# A helical minibinder against a clostridial mycothiol acetyltransferase

A phenylalanine marks this site on the Clostridium mycothiol acetyltransferase. It sits in an acidic loop, where both helices of a 65-residue minibinder meet it.

Target sequence: MIIKELNCLSSKLIKDIEKLISACNKFDGVEHEINLDEGFNFNKYMNWLFVIYEGDIAVSVLSIFAPRKEEGEISACTLPSYREKGYFKKLYTRAIEELRKYNIPKKLFICPKESKTGKEVIKKNNGIYKFAEYTMKFNKNEFVRLSKYTSKLIEININELDKISKVASVIYNESLEEARSTMKNAIEAKERIQFKLMFQKNDIGMVAVHFYNSKVSIFSVGILPEYRGFGLGREMMCMVLEYLVKNNYGQIFLEVNSDNNIAFKLYKSLGFEVTTEIDYYEK

Starting binder: MITRQFIRKLAKQVYEKYEEEEKKELKKAPEADKDKIIEELRKKLYEEFEEIADEYYPYLKNPKQ

Modelled complex:
């Protein structure tokens, strides 16, 4: 048995771990994505990947995802035939020490909803459920279009930065300076389109789309508080979806936190279906 | 609102883009220049990662703060 603690990966190691993850996913019937991309963590010297080898076979892996110093997200898997033999505990003990060395106070365990073994391991290690995140995919066969609109969806450019930043500041409860920085980056990004929603000559909402390969993610959905409850969020989402369908984007996704029940119900009513649920546990 | 999954998706997509750019640049570069090209691309990648983290991570709302 060889235990490796790493902050960079060779091509061989990546292949070994991908095989391990694939075998676990197939056995568990899940699509667990464990981070293998170096360089995203706030500290480049921190070890973030922990792996156990038995001979030439990677049998257990744990990954830390920590883009900011406030928390580390832990995901892990162990080959089915090597489960309940203490491999996770050995990796976790080393991961905790690394988090302490770099003064990261909070840890979240990441577990696909369908992973019964993952939940059992987390609970045995005193992880407490906190929230979930849903990935939802648009099913155009279930799309119910509106026959008329009282609002207008408008693609924006840099000329509208200051105006939309005021809206974003209110929607996201952030300073105007913070909102302006985020909006500038969003408008200038080549893989994105930033929209605003106009109602009775007022800018009252926003939504963005992000393109990657043949996939589209809808994100940053928001309506000013005083305009909520009048169906304007539904109008906005319908117009974005009509634009995407008209332009032949067949793989349309969004993510939503389990605590955002209003948005979740809206997306369900529009024809979005949950495809993935990731549960988060804190210890 | 921004989710943790969306941030991870962005990071992965950025990494894949730079990995493909690295392959293209190394195919046409003289052997003597390859290490420098790798270093420059990696530095740019890490800068973009830092921008993503600074931009989006603070706007995560943890439902139990």
């Amino acid at each position: 048995m060889i235990i490796k603690e790493l902050n960079c990966l060779s091509s061989k190691l990546i292949k070994d771990i991908e095989k391990l993850i694939s075998a676990c996913n197939k056995f568990d019937g899940v699509e667990h994505e464990i981070n293998l991309d170096e360089g995203f963590n706030f500290n480049k010297y921190m070890n973030w990947l922990f792996v156990i080898y038995e001979g030439d076979i990677a049998v257990s892996v744990l990954s830390i995802f920590a883009p900011r110093k406030e928390e580390g997200e832990i995901s892990a898997c162990t080959l089915p035939s090597y489960r309940e033999k203490g491999y996770f505990k050995k990796l976790y003990t080393r991961a905790i020490e690394e988090l302490r060395k770099y003064n990261i106070p909070k840890k979240l365990f990441i577990c696909p909803k369908e992973s019964k073994t993952g939940k059992e391991v987390i609970k045995k290690n005193n992880g407490i459920y906190k929230f979930a995140e849903y990935t939802m995919k648009f099913n155009k066969n279930e799309f119910v279009r509106l026959s008329k609109y009282t609002s207008k969806l408008i693609e924006i450019n840099i000329n509208e930065l200051d105006k939309i930043s005021k809206v974003a500041s209110v929607i996201y409860n952030e300073s105007l300076e913070e909102a302006r920085s985020t909006m500038k980056n969003a408008i200038e990004a080549k893989e994105r389109i930033q929209f605003k929603l106009m109602f009775q000559k007022n800018d009252i909402g926003m939504v963005a789309v992000h393109f990657y390969n043949s996939k589209v993610s809808i994100f940053s959905v928001g309506i000013l508080p005083e305009y909520r409850g009048f169906g304007l969020g539904r109008e906005m989402m319908c117009m974005v979806l009509e634009y995407l369908v008209k332009n032949n984007y067949g793989q349309i996704f969004l993510e939503v936190n389990s605590d955002n029940n209003i948005a979740f119900k809206l997306y369900k009513s529009l024809g979005f279906e949950v495809t993935t649920e990731i549960d988060y546990y804190e210890k | 609102m921004i989710t943790r999954q969306f941030i991870r998706k962005l990071a992965k997509q950025v990494y894949e883009k730079y990995e493909e750019e690295e392959k293209k640049e190394l195919k046409k570069a003289p052997e003597a220049d390859k290490d420098k090209i790798i270093e420059e691309l990696r530095k740019k990648l890490y800068e973009e990662f830092e921008e993503i983290a600074d931009e989006y991570y603070p706007y995560l709302k943890n439902p139990k703060q």

That phenylalanine is target F40. The binder's first helix also crosses strands bearing target E71, E73, H210 and Y212, while its second runs past target P67 and R68 into a tail. All structures and changes in binding here are predictions, with nothing measured. Each design is built on and compared with the reference, the best design so far.

## The tail and the F40 loop

P63G leaves predicted binding unchanged, so the starting binder remains the reference. The proline rests against target F131 and D259, whereas glycine makes no lasting contact. That packing appears to contribute little.

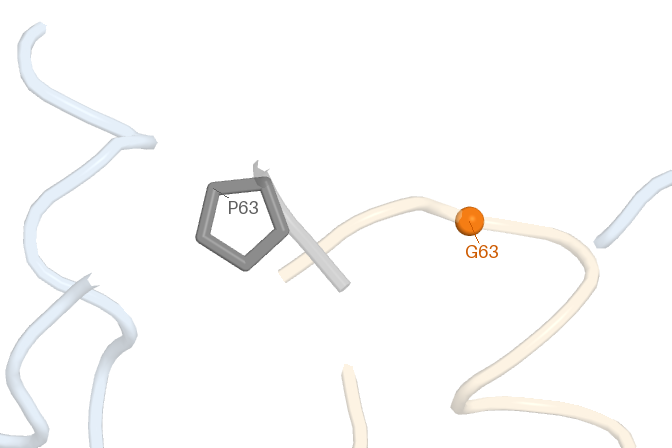
P63G, with no target residue near enough to draw; close-ups show old side chains in gray, new ones in orange and target residues in blue. These views use one predicted model apiece and draw its polar contacts as dashes; the discussion ignores those that don't recur across predictions.

L10M/F49Y is also neutral in the prediction and is set aside. Methionine lies against target H210 as leucine did. Tyrosine keeps the packing on target G39 and F40 and adds a hydrogen bond to target D37, without net benefit to the pair.

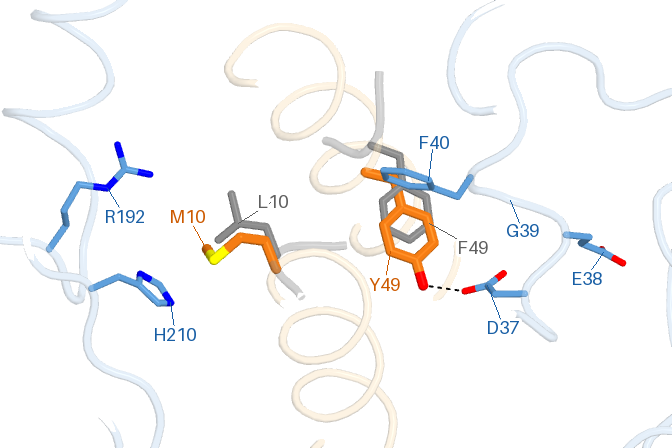
L10M/F49Y, shown with target D37, G39, F40 and H210.

A53K gives a predicted gain and becomes the reference. Alanine in the second helix hardly reaches the target, but lysine lies along target F40 and P67 and hydrogen-bonds to the F40 backbone. Its long, amine-tipped chain probably fills space that a methyl group cannot.

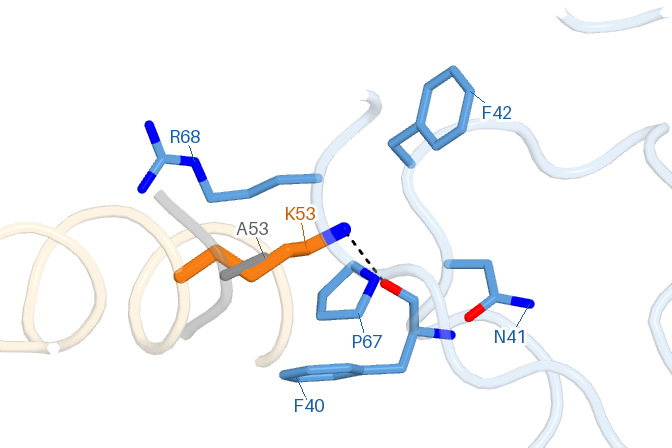
A53K beside target F40, P67 and R68.

## The first helix and the acidic strand

R8F brings a large predicted loss. The arginine packs against target F65 and I110, forms a salt bridge with target E73 and hydrogen-bonds to target Y280. A phenyl ring can supply neither polar interaction, though the new complex is too uncertain to read its contacts.

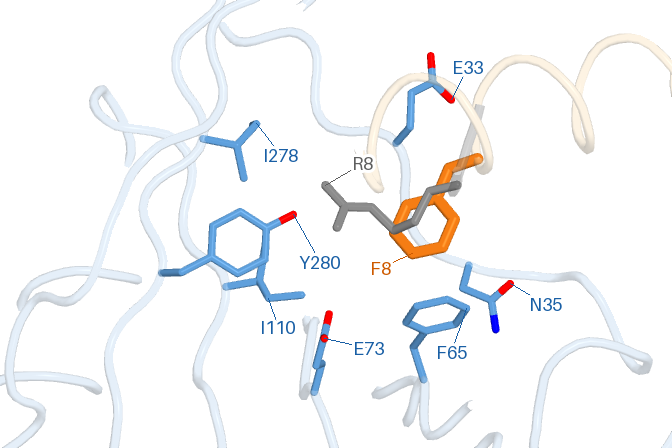
R8F among target F65, E73, I110 and Y280.

R4K is predicted to destabilize the complex. Lysine keeps the salt bridges to target E71 and E73 and the packing on target L108, F131 and Y280, so its own contacts do not explain the result. Nearby binder residues lose some packing, hinting that arginine's broad, flat tip seats the helix better.

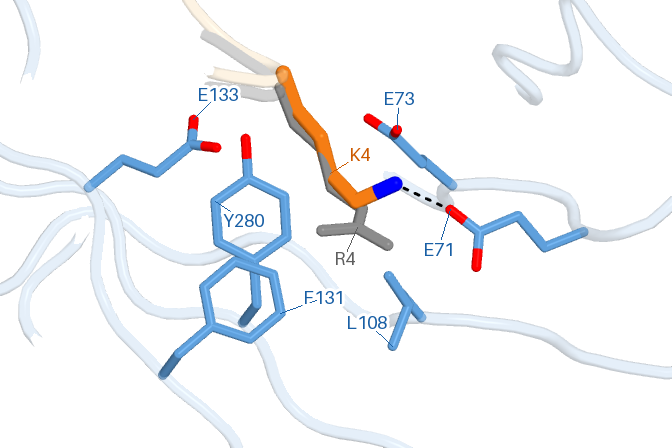
R4K with target E71, E73, L108, F131 and Y280.

For L10H/A11G, the result is a predicted loss. Histidine still touches target H210, but glycine gives up alanine's packing on target F40 and F65. Glycine also favors helices less, making it a plausible culprit, although the swaps are not separated.

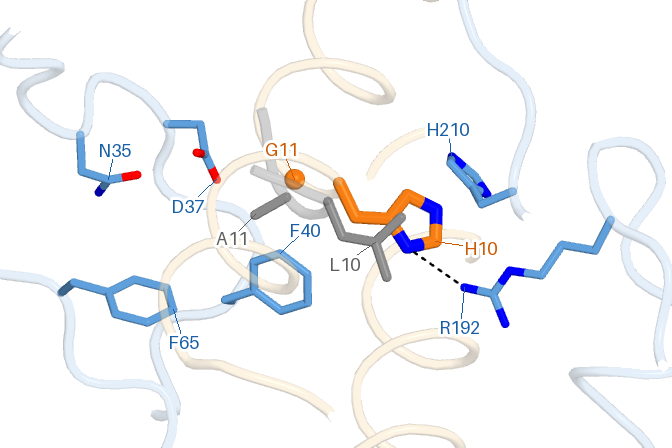
L10H/A11G near target F40, F65 and H210.

## Around the rim and the amino terminus

R42H/Y59H makes no appreciable difference to predicted binding and is not kept. Position 42, in the second helix, loses its salt bridge to target E38. In the tail, H59 still meets target Y172 and trades contact with target T182 for a hydrogen bond to target E174. These changes may be minor, or may cancel.

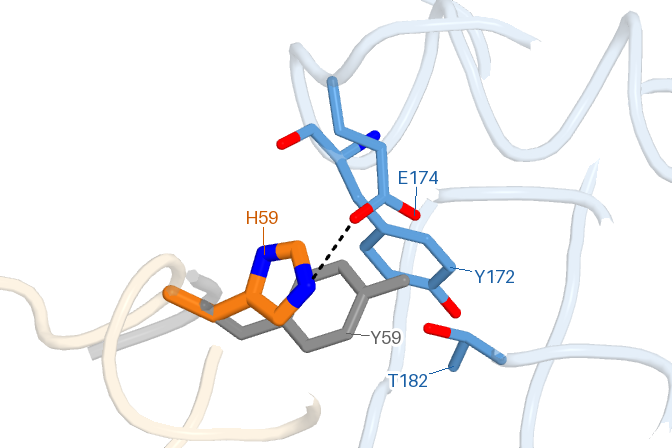
Y59H with target Y172, E174 and T182.

R4I/R42N is predicted to destabilize the complex greatly, and no reliable pose emerges. Isoleucine cannot reproduce the salt bridges from R4 to target E71 and E73, and asparagine removes the charge facing target E38. Since the previous design tolerates losing R42, suspicion falls mainly on position 4.

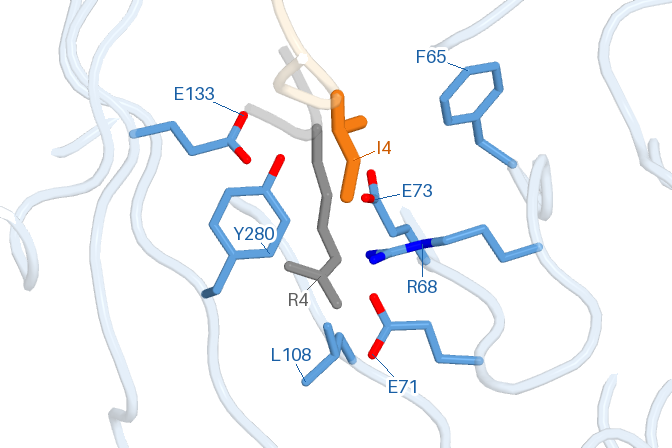
R4I among target E71, E73, L108 and Y280.

T3W/K12H yields a predicted loss. Threonine, just ahead of the first helix, nestles against target E133, E255 and V256, while tryptophan only grazes E133 and may be too bulky. H12 gains a hydrogen bond to target D37, which lysine scarcely touched, yet the pair still falls short.

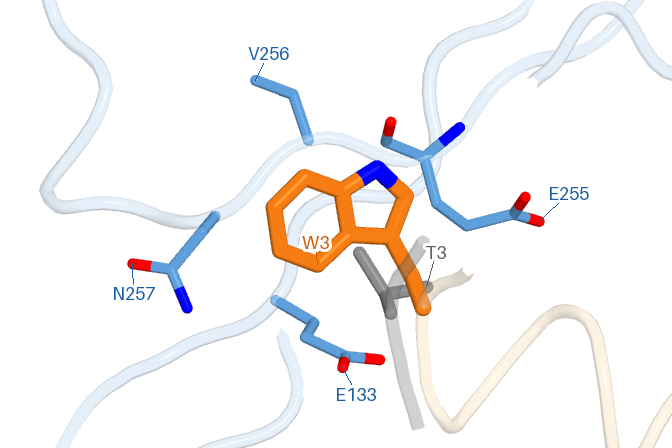
T3W beside target E133, E255 and V256.

## Along the first helix and its flanks

Q5Y/L10M is predicted to stabilize the complex, and both swaps enter the reference. Tyrosine gives up glutamine's hydrogen bond to target T135 but keeps the backbone bond to target E133 and lies against target T276 and I278. Methionine shifts position 10 from target H210 to Y212. Broader aromatic packing may help, but neither swap is tested alone.

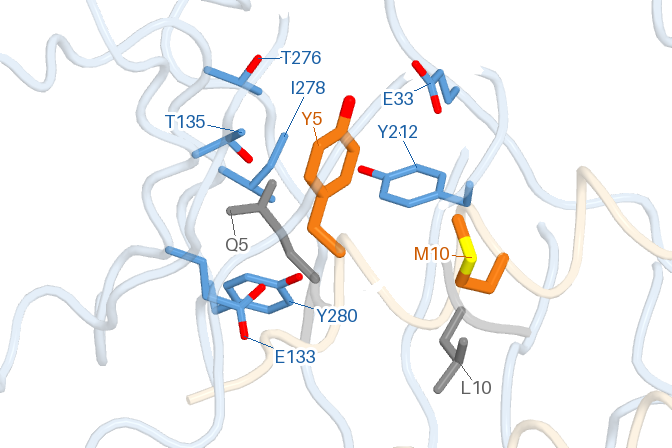
Q5Y/L10M with target E133, T135, Y212, T276 and I278.

With K12R/Y59I comes a predicted gain, and this design takes over as the reference. Arginine forms a salt bridge with target D37 where lysine made only glancing contact. Isoleucine keeps target Y172 but sheds tyrosine's other packing, including target T182 and F219. The whole pose shifts, so the new bridge may be only part of the explanation.

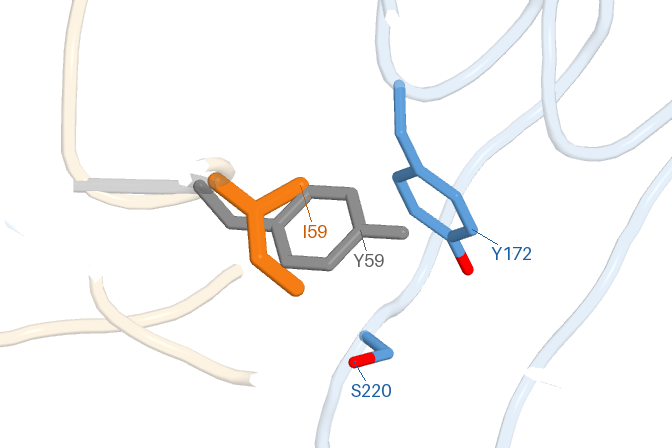
Y59I near target Y172 and S220, with the old binder laid onto the new pose.

R4Y/E16K produces a large predicted loss, with no dependable placement of the binder. The swaps remove the arginine paired with target E71 and E73, and the glutamate that hydrogen-bonds to target Y212. As with isoleucine, an uncharged residue at position 4 seems poorly matched to those carboxylates.

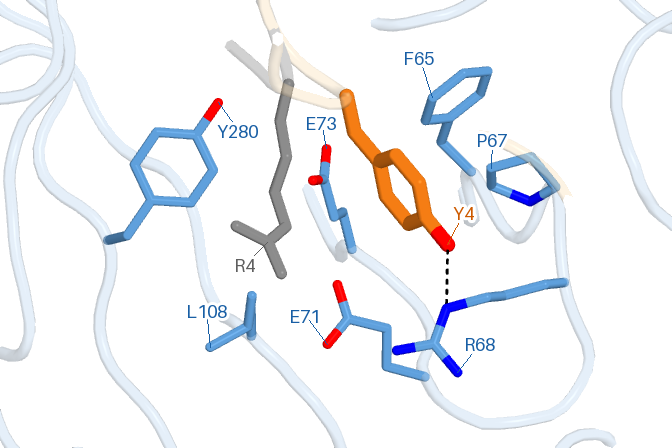
R4Y with target E71, E73, L108 and Y280.

Q13E/E16K is predicted to destabilize the complex. Q13 hydrogen-bonds to target H210 and leans on target Y212, whereas glutamate bonds to target N213 instead. K16 finds no stable partner, so both positions let go of Y212, which may account for the result.

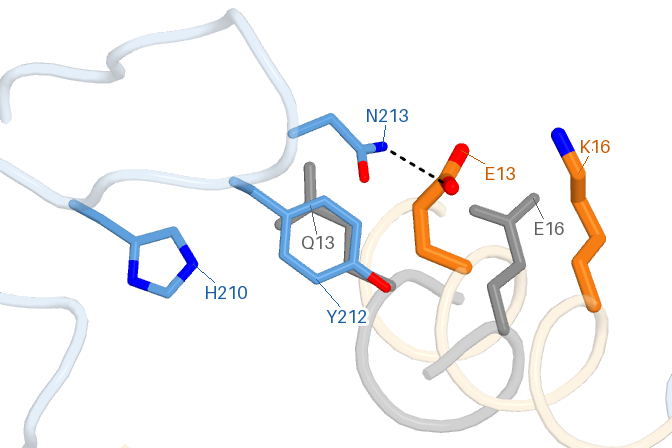
Q13E/E16K near target H210, Y212 and N213.

R12K/E16K registers a predicted loss. Both lysines merely brush the target, leaving neither the salt bridge to target D37 nor the hydrogen bond to target Y212. Lysine can donate hydrogen bonds but, unlike glutamate, cannot accept one from a tyrosine hydroxyl. Every design containing E16K fares worse, though always with a second swap present.

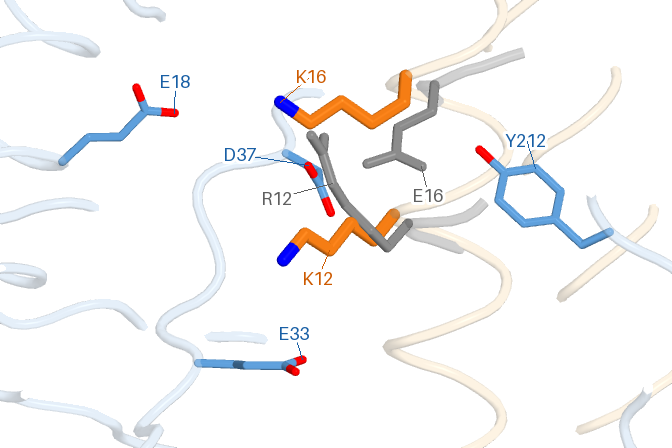
R12K/E16K with target E33, D37 and Y212.

R12Q/F49L is predicted to destabilize the complex substantially. Neutral glutamine loses the bridge to target D37, and the smaller leucine keeps target F40 but no longer covers G39. Binder K9 also loses its bonds to target S217 and E255, suggesting a disturbance that spreads across the interface.

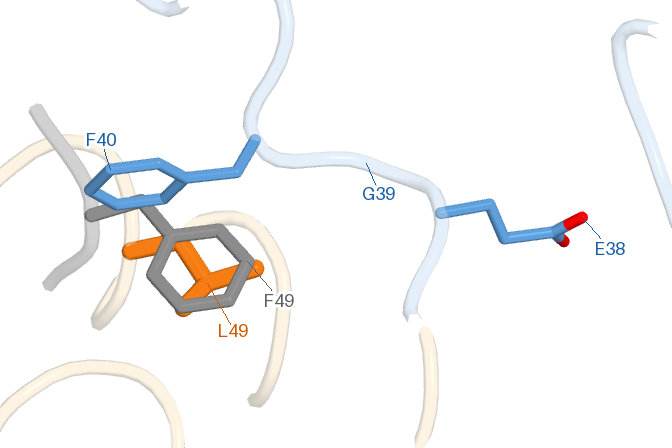
F49L against target E38, G39 and F40.

R8M leads to a large predicted loss. Methionine still packs on target F65 and touches target E33, but the salt bridge to target E73 and the hydrogen bond to target Y280 disappear. Taken with R8F, this suggests that hydrophobic bulk cannot replace arginine's charged tip.

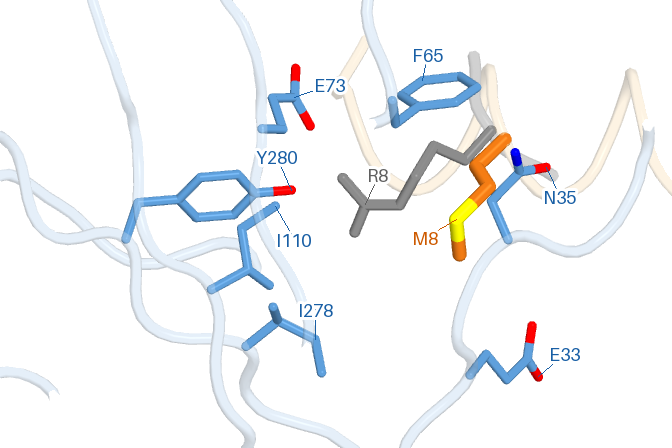
R8M among target E33, F65, E73 and Y280.

## The second helix and the tail

R42K/K61D delivers a predicted gain and becomes the reference. Lysine preserves the salt bridge to target E38. In the tail, K61 has no persistent partner and aspartate only skims target N257 and N260. These contacts offer no clear explanation.

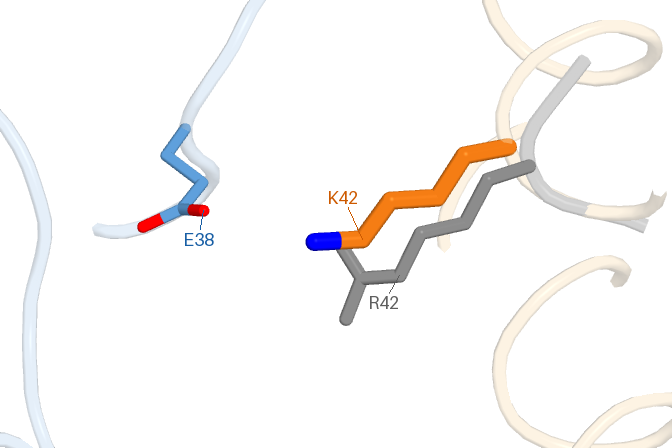
R42K facing target E38.

## What the target asks of a binder

The best design carries Q5Y/L10M/K12R/R42K/A53K/Y59I/K61D. It has a confidently modelled interface and a large predicted gain over the start.

Final binder: MITRYFIRKMARQVYEKYEEEEKKELKKAPEADKDKIIEELKKKLYEEFEEIKDEYYPILDNPKQ

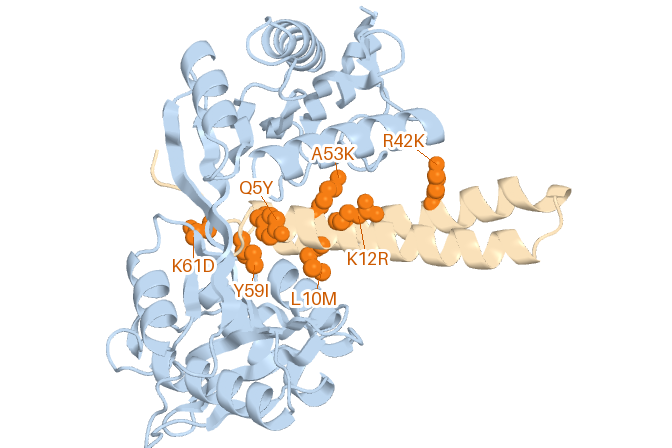
The final complex, with the target in pale blue, the binder in pale orange and the changed side chains as orange spheres.

Above all, the predictions favor arginine at binder positions 4 and 8, pairing with the acidic strand at target E71 and E73 while packing against nearby hydrophobic residues. They also favor a long lysine at 53, beside target P67 and the F40 loop.

The evidence from paired swaps is less direct. It supports arginine at 12 for target D37, tyrosine at 5 against target I278, and alanine at 11 with an aromatic ring at 49 around target F40. It also supports a compact threonine at 3, and glutamine at 13 and glutamate at 16 as hydrogen-bonding partners for target H210 and Y212. Binder positions 10, 42, 59 and 63 look more permissive.

The predictions argue against uncharged residues at 4 or 8, and even against lysine at 4. More tentatively, they discourage bulk at 3, glycine at 11 and charge reversal at 16.